# Side-chain substitutions in a minibinder for a bacterial carbohydrate-binding domain-containing protein

Target, a bacterial carbohydrate-binding domain-containing protein: MRAIISCSSDTGGGPRPLKYRVHRLAEAMPIDGNWDKPQWQKVAPLEIKNFMGEKPEHFPKAQAKVLYDDKYIYVIFRVEDQYVRAVAKEYHGEVWKDSCVEFFFTPGEDVSLGYFNLEVNCGGTALFHFQKIPRKDARSIDVADMEQIEIAHSLPKVVEPEITMPTTWTIEYRLPIGVLEKYGQVIRPAPGVVWRANFYKCGDDTSHPHWLTWSVIDKPEPDFHLPQFFGVLEFTQ

Starting minibinder: MTNKEYLRKALEQHGAAYLFALAQSFAEYLKSKNPKSEEKIRAFKKALDENRDDAEAIMKAILAAMEASGYDPDIEYPTRE

Predicted complex (target, then binder):
């Protein structure tokens, strides 16, 4: 498998989307932000380690894991970080300006279905949109639906002033599949189902801005809203 | 400001529970970066657990763990305006 960390070619041979196998959650688990709990222990992480253009000066190590069952998608992020802030504290606030982890996904194989972007700062504050035309027709997920997403965060809700010391933090959530179905067409996870997705780490207004991706985005400047570059989530047993 | 000054300011603004959360996050960082320091990390976590509501004890534990791990608490870092 070829990994492309940065854009090095202007034609042909573009990056292949990464693939991640999503296994079924075998037993109920609390949503508590614990990366080491038994339900996550044997799950292989994905690495959010690609960038667009120049390698950022601050390059945190960011990982995620995903599981599913009949009702939920489960996601946990773990970030070995520095220069960490969270000042947005309302739903749909400007969380991308903070230390933020993001899950963008089309709930099916065909990205023309549209995509959801769930963005959560290190304090657990979430922004959640659905859109078919990037940055043109975004709809905010209703707050009542947002409240059905259980989110755990290891850092306090507000992190200010910016933490300058080394800091490892987690965000964990379970996302009701039924919430997604209120906003767009969803091919429900089951063995053999494919979703298109990417995972990001950013911090636009931190003292050391950076834009990291799981699957490679072949662009010279940061842009996360490019569904044609989404990787592949393969749901399995 | 220095990490020592940052920790003092964080304590003043938010209290001991916030400082405990910062300490736990630093302990998680050390665990991931330095597996050979298991004894030092265990001692740090023990000090945190024994002093959950004692801001001065938590502060001492963080600073000691920084020094033991090679992180100078007196290095200046820029802050946002």
């Amino acid at each position: 498998m070829r990994a492309i960390i940065s854009c090095s070619s202007d034609t042909g041979g573009g990056p292949r989307p990464l693939k991640y196998r999503v296994h079924r959650l075998a037993e109920a688990m609390p949503i508590d932000g614990n990366w080491d709990k038994p339900q996550w222990q044997k799950v292989a992480p994905l690495e959010i380690k690609n960038f667009m253009g120049e390698k950022p000066e601050h390059f945190p190590k960011a990982q995620a894991k995903v599981l599913y069952d009949d009702k939920y998608i489960y996601v946990i992020f773990r970030v070995e970080d520095q220069y960490v802030r969270a000042v947005a504290k309302e739903y749909h606030g400007e969380v991308w300006k903070d230390s933020c982890v993001e899950f963008f996904f089309t709930p099916g194989e065909d990205v023309s279905l549209g995509y959801f972007n769930l963005e959560v700062n290190c304090g657990g504050t979430a922004l959640f949109h659905f859109q078919k035309i990037p940055r043109k027709d975004a709809r905010s997920i209703d707050v009542a639906d947002m409240e059905q997403i259980e989110i755990a965060h290891s850092l306090p809700k507000v992190v200010e002033p910016e933490i300058t010391m080394p800091t490892t933090w987690t965000i964990e959530y379970r996302l009701p599949i039924g919430v997604l179905e209120k906003y767009g067409q969803v091919i429900r996870p089951a063995p053999g189902v494919v979703w298109r997705a990417n995972f990001y780490k950013c911090g636009d207004d931190t003292s050391h801005p950076h834009w990291l991706t799981w699957s490679v985005i072949d662009k010279p400047e940061p842009d996360f809203h490019l569904p044609q570059f989404f990787g592949v989530l393969e749901f399995t047993q | 400001m220095t990490n020592k000054e940052y920790l003092r300011k964080a304590l003043e603004q938010h209290g001991a529970a916030y400082l405990f959360a910062l300490a736990q996050s630093f302990a998680e960082y050390l665990k991931s970066k330095n597996p050979k320091s298991e004894e030092k990390i265990r001692a740090f976590k023990k000090a945190l657990d024994e002093n959950r509501d004692d801001a001065e004890a938590i502060m001492k534990a963080i600073l000691a763990a920084m020094e033991a791990s090679g992180y100078d608490p007196d290095i200046e870092y820029p802050t946002r305006e």

All structures and outcomes here were computed, and none was measured.

## Helix 2 and other interface positions

The first design made A21W in binder helix 2, where alanine rested against target Pro156. Predicted affinity decreased sharply. Tryptophan still reached Pro156, but binder Tyr18 lost target Val159, suggesting that the bulky ring crowded this patch.

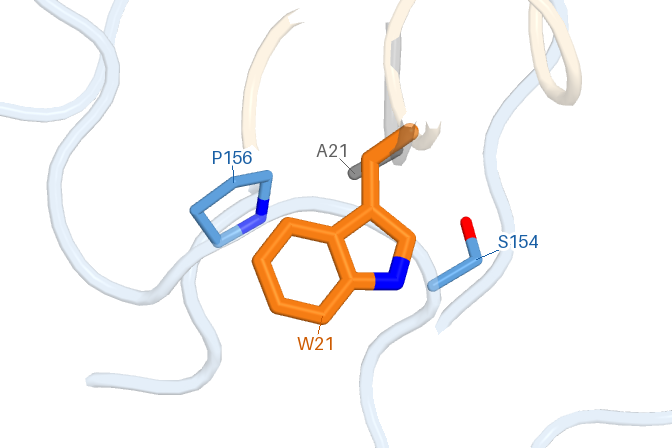
A21W near target Ser154 and Pro156, with the old side chain gray, the new one orange and target residues blue. Dashes in these pictures mark polar contacts in a single prediction; the description keeps to bonds found in a majority of the models.

Next came Y18T, I62F, M66E and R80H. In helix 2, Tyr18 had touched target Pro156 and Val159 and hydrogen-bonded to the Glu160 backbone. In helix 4, Ile62 grazed target Met165 and Met66 lay against it, while loop residue Arg80 met target residues 205–207. The design came out far behind in the prediction, with no reliable placement. Losing an aromatic ring or putting charge beside methionine could have hurt, but neither was isolated.

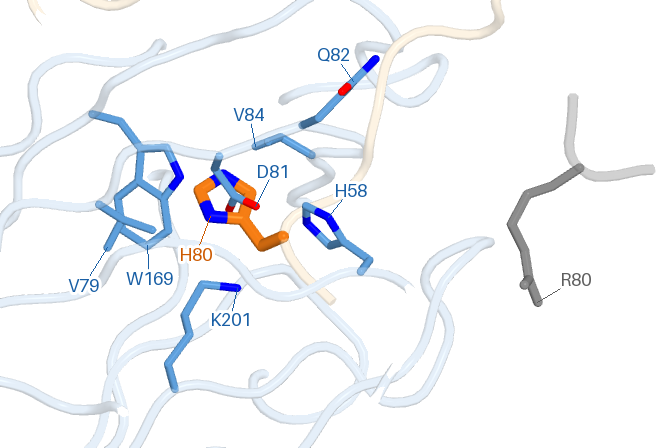
R80H overlaid on the earlier pose, with target residues including Asp81, Gln82 and Lys201.

E28D shortened a helix 2 glutamate that touched target Thr168 and sat near the likewise negative Asp36. The modelled interface improved, making this the working design. Aspartate kept Thr168 without approaching Asp36, probably easing repulsion. Binder Leu7 also gained target Met165 and binder Ser32 bonded to Thr168, although a few other contacts lapsed.

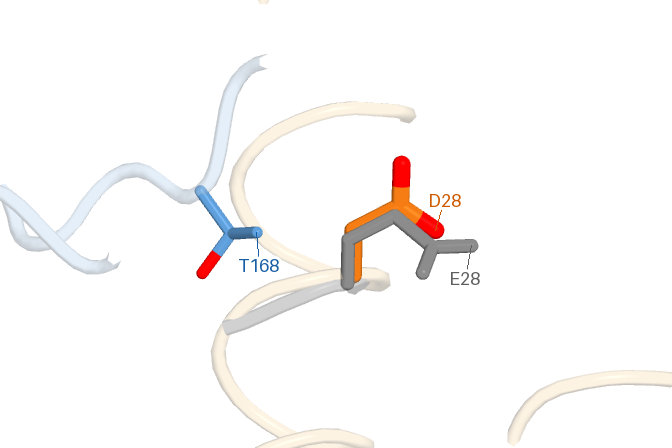
E28D beside target Thr168.

L22N, F26Y and S32A in helix 2 were combined with E81K at the binder's end. Leu22 had contacted target Ile163, Phe26 had covered Met165 and Pro166, and Ser32 had hydrogen-bonded to Glu80 and Thr168; binder Glu81 had no lasting partner. Predicted affinity decreased steeply, and no dependable pose emerged. Adding polar groups against a hydrophobic stretch was a plausible cause, though the substitutions could not be separated.

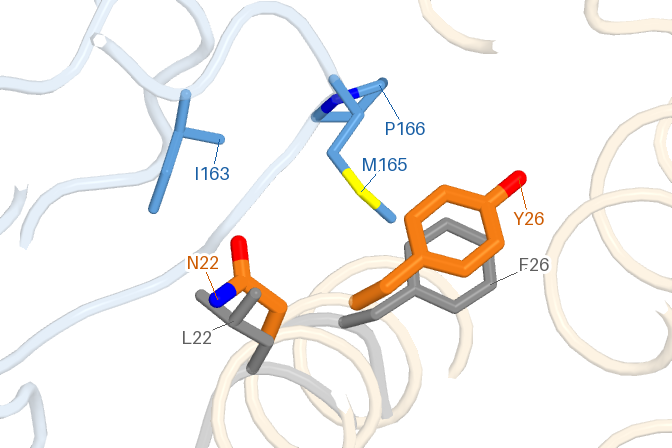
F26Y and L22N near target Ile163, Met165 and Pro166.

## The C-terminal loop and the helices

Another design combined N3M, M66V, Y71F and P78Y. In helix 1, Asn3 had hydrogen-bonded to target Thr164 and the Met165 backbone. Binder Met66 touched Met165, loop residue Tyr71 touched target Pro166, and Pro78 brushed target Tyr83 and His208. The modelled interface deteriorated greatly. Met3 lay against Met165 without those bonds, Phe71 kept Pro166, and Tyr78 reached target Ser207. Val66 only skimmed Met165 and binder Leu7 lost it, so thinner packing may have contributed.

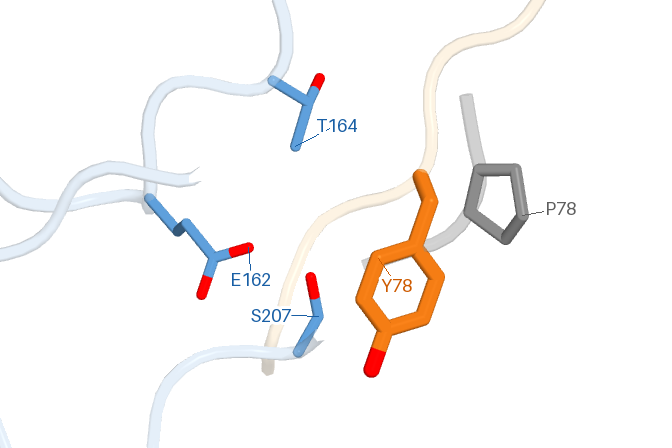
P78Y with target Glu162, Thr164 and Ser207.

Y71F alone removed the hydroxyl from the binder ring touching target Pro166. It came out behind in the prediction. The ring kept its contact, but binder Phe26 lost Pro166 and binder Tyr29 lost target Glu80. Perhaps the hydroxyl helped position neighbouring side chains.

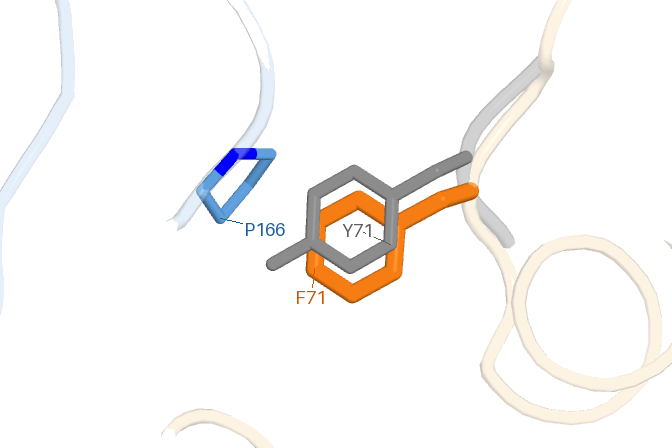
Y71F beside target Pro166.

K33P replaced a helix 2 lysine that formed a salt bridge with target Glu80. Predicted affinity decreased. Proline found no stable partner, binder Ser32 lost Glu80 and Thr168, and binder Lys31 approached the similarly charged target Arg78. Removing the charge pair and disturbing the helix end probably both mattered.

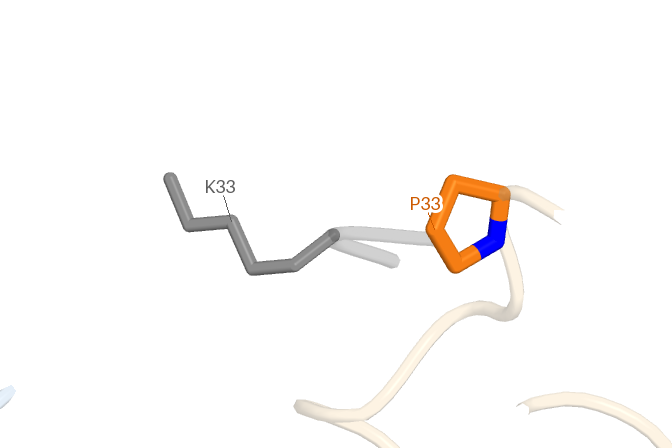
K33P, with the old binder overlaid on the new pose and no target residue close enough to draw.

Y77H changed a binder loop residue that only brushed target Gln82, Tyr83 and Thr164. The prediction was about level, and tyrosine stayed. Histidine hydrogen-bonded to Tyr83 and leaned on Thr164, but binder Ser25 lost a bond to the target's Thr168 backbone, possibly cancelling the gain.

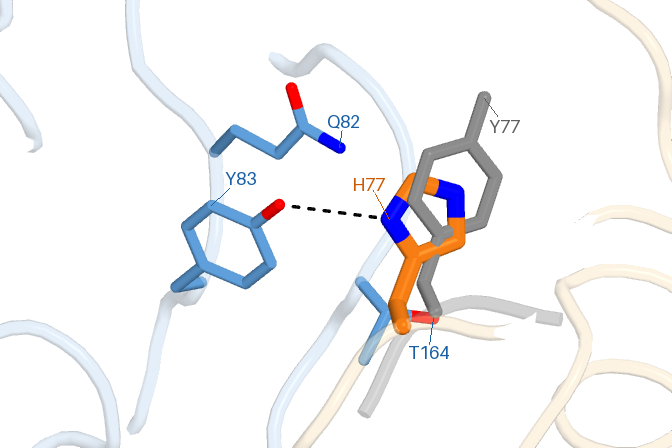
Y77H among target Gln82, Tyr83 and Thr164.

N3Q lengthened the helix 1 amide that bonded to target Thr164 and Met165. Predicted affinity was essentially unchanged, so asparagine remained. Glutamine kept the Thr164 bond and touched Met165 without bonding to its backbone, suggesting that this backbone bond was dispensable.

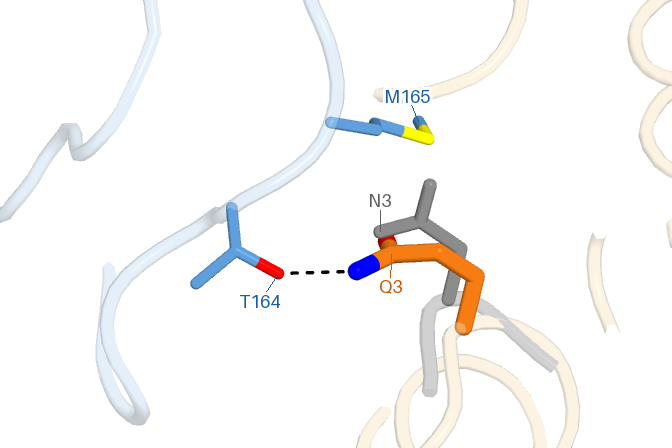
N3Q beside target Thr164 and Met165.

T79Q altered a binder loop residue with a backbone hydrogen bond to target Ser207. It came out ahead in the prediction and became the working design. Glutamine made no persistent target contact, so the contacts did not explain the gain.

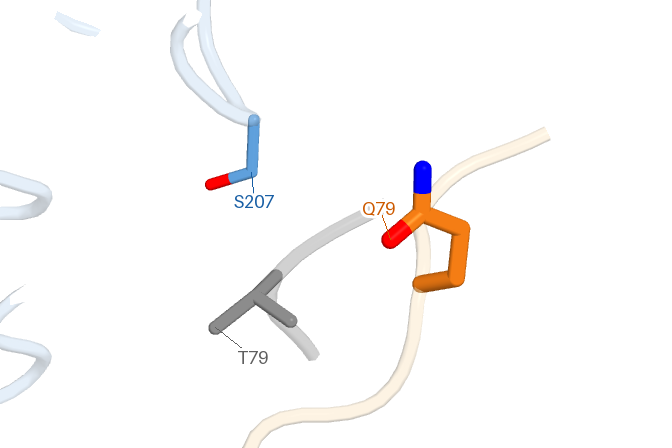
T79Q near target Ser207, with the old binder overlaid on the new pose.

## Helix 1, helix 2 and the tail

A10Q enlarged a helix 1 alanine with no regular target partner. The modelled interface deteriorated severely. Glutamine found no partner either, the pose shifted, and binder Asn3 lost target Thr164 and Met165. The longer side chain apparently did not fit among its existing neighbours.

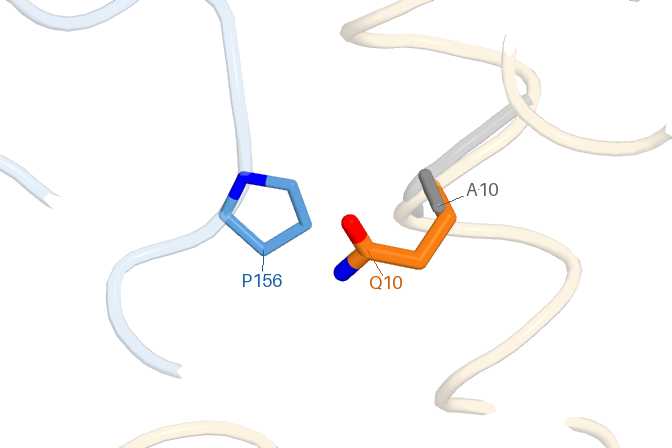
A10Q with target Pro156, the old binder overlaid on the new pose.

R80K swapped positive side chains in the binder's tail, where Arg80 by then had no consistent contact. Predicted affinity held roughly steady, and arginine was retained. Lysine touched target Asp205, Thr206 and Ser207 and bonded to the Asp205 backbone. Such contacts from a presumably mobile tail seemed to add little.

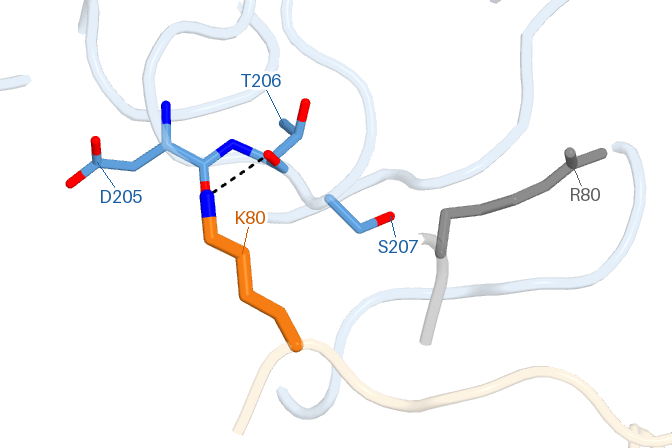
R80K near target Asp205, Thr206 and Ser207, with the old binder overlaid on the new pose.

N3L, Q24R, Y29F and R80L came together. Binder Asn3 had bonded to target Thr164 and Met165, Tyr29 had lain across target Glu80, Pro166 and Thr167, and Gln24 and Arg80 lacked steady partners. This design came out far behind in the prediction and could not be placed with confidence. Losing the tyrosine hydroxyl near Glu80 may have mattered, but no substitution could be singled out.

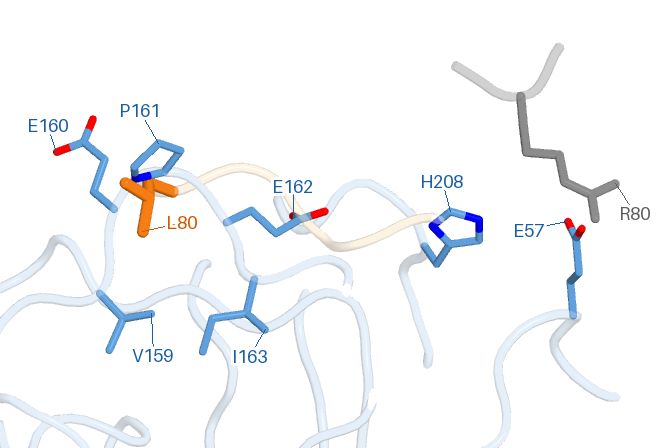
R80L overlaid on the earlier pose, with target residues including Glu160, Pro161 and His208.

Y18V removed the helix 2 ring that spanned target Pro156 and Val159 and bonded to the Glu160 backbone. Predicted affinity decreased drastically, leaving no trustworthy pose. Like threonine earlier, valine was probably too short to cover this patch, and such β-branched residues also suit helices poorly.

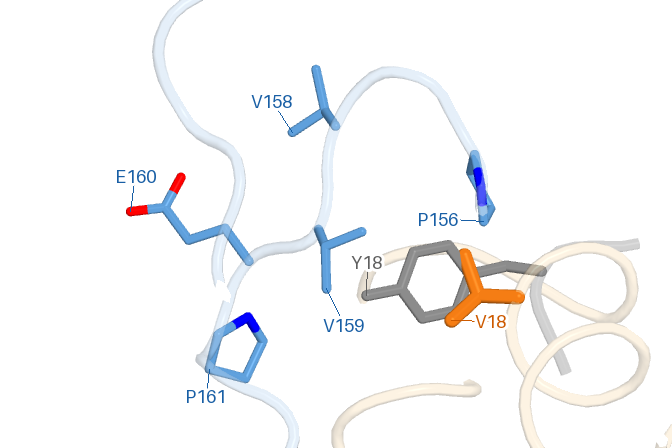
Y18V near target Pro156, Val159 and Glu160.

N3M, Y6N and A10Q in helix 1 were joined by S25A in helix 2. Asn3 had bonded to target Thr164 and Met165, and Tyr6 had covered target residues 161–163 while bonding to the Pro161 backbone. Ala10 had no steady partner, and Ser25 bonded to target Thr168. The modelled interface improved, and all four were kept.

Met3 nestled against Met165, and Asn6 hydrogen-bonded to Thr164 and the Glu162 backbone. Gln10 bonded to the Pro161 and Glu162 backbones, while Ala25 preserved the main-chain bond with Thr168. Binder Tyr18 lost Val159 and Glu160 but held Pro156. Shrinking Tyr6 may have made room for the glutamine that fared badly alone, although no design tested that pair separately.

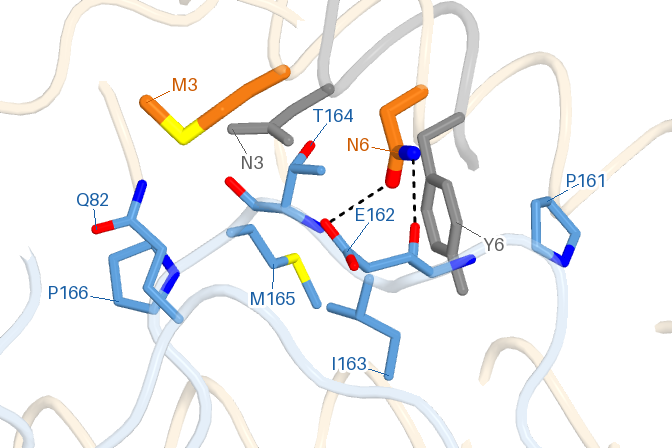
Y6N and N3M along target residues Pro161 to Pro166.

## The interface as a whole

That last design was the best overall. Carrying N3M, Y6N, A10Q, S25A, E28D and T79Q, it came out far ahead of the start in the prediction.

Final sequence: MTMKENLRKQLEQHGAAYLFALAQAFADYLKSKNPKSEEKIRAFKKALDENRDDAEAIMKAILAAMEASGYDPDIEYPQRE

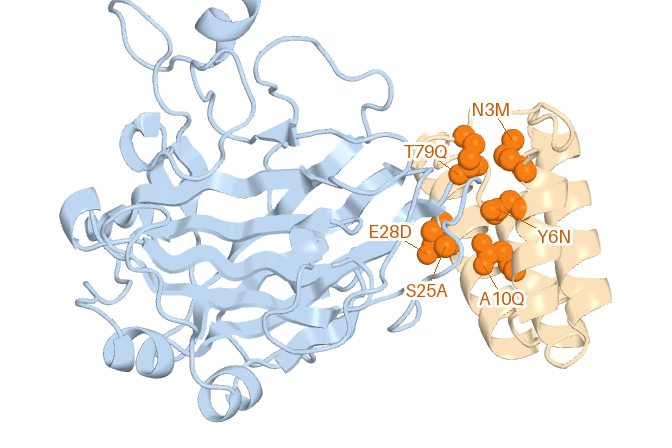
The final complex, with the target pale blue, the binder pale orange and substituted side chains as orange spheres.

The predictions favor a binder that follows target residues 156–168. They favor Tyr18 and a small residue at 21 against target Pro156, and nonpolar side chains at binder positions 3, 7, 22, 26 and 66 over target Ile163, Met165 and Pro166. Amides at binder positions 6 and 10, introduced together, suit the target's exposed loop backbone. Tyr29 and Tyr71 suit target Pro166, Lys33 pairs with target Glu80, and the shorter Asp28 stays clear of target Asp36. In the tail, the predictions prefer Gln79 but gain little from extra contacts.

They disfavor bulk at binder position 21, short branched residues at 18, proline at 33, removing the Tyr71 hydroxyl, and Gln10 on its own while Tyr6 remains.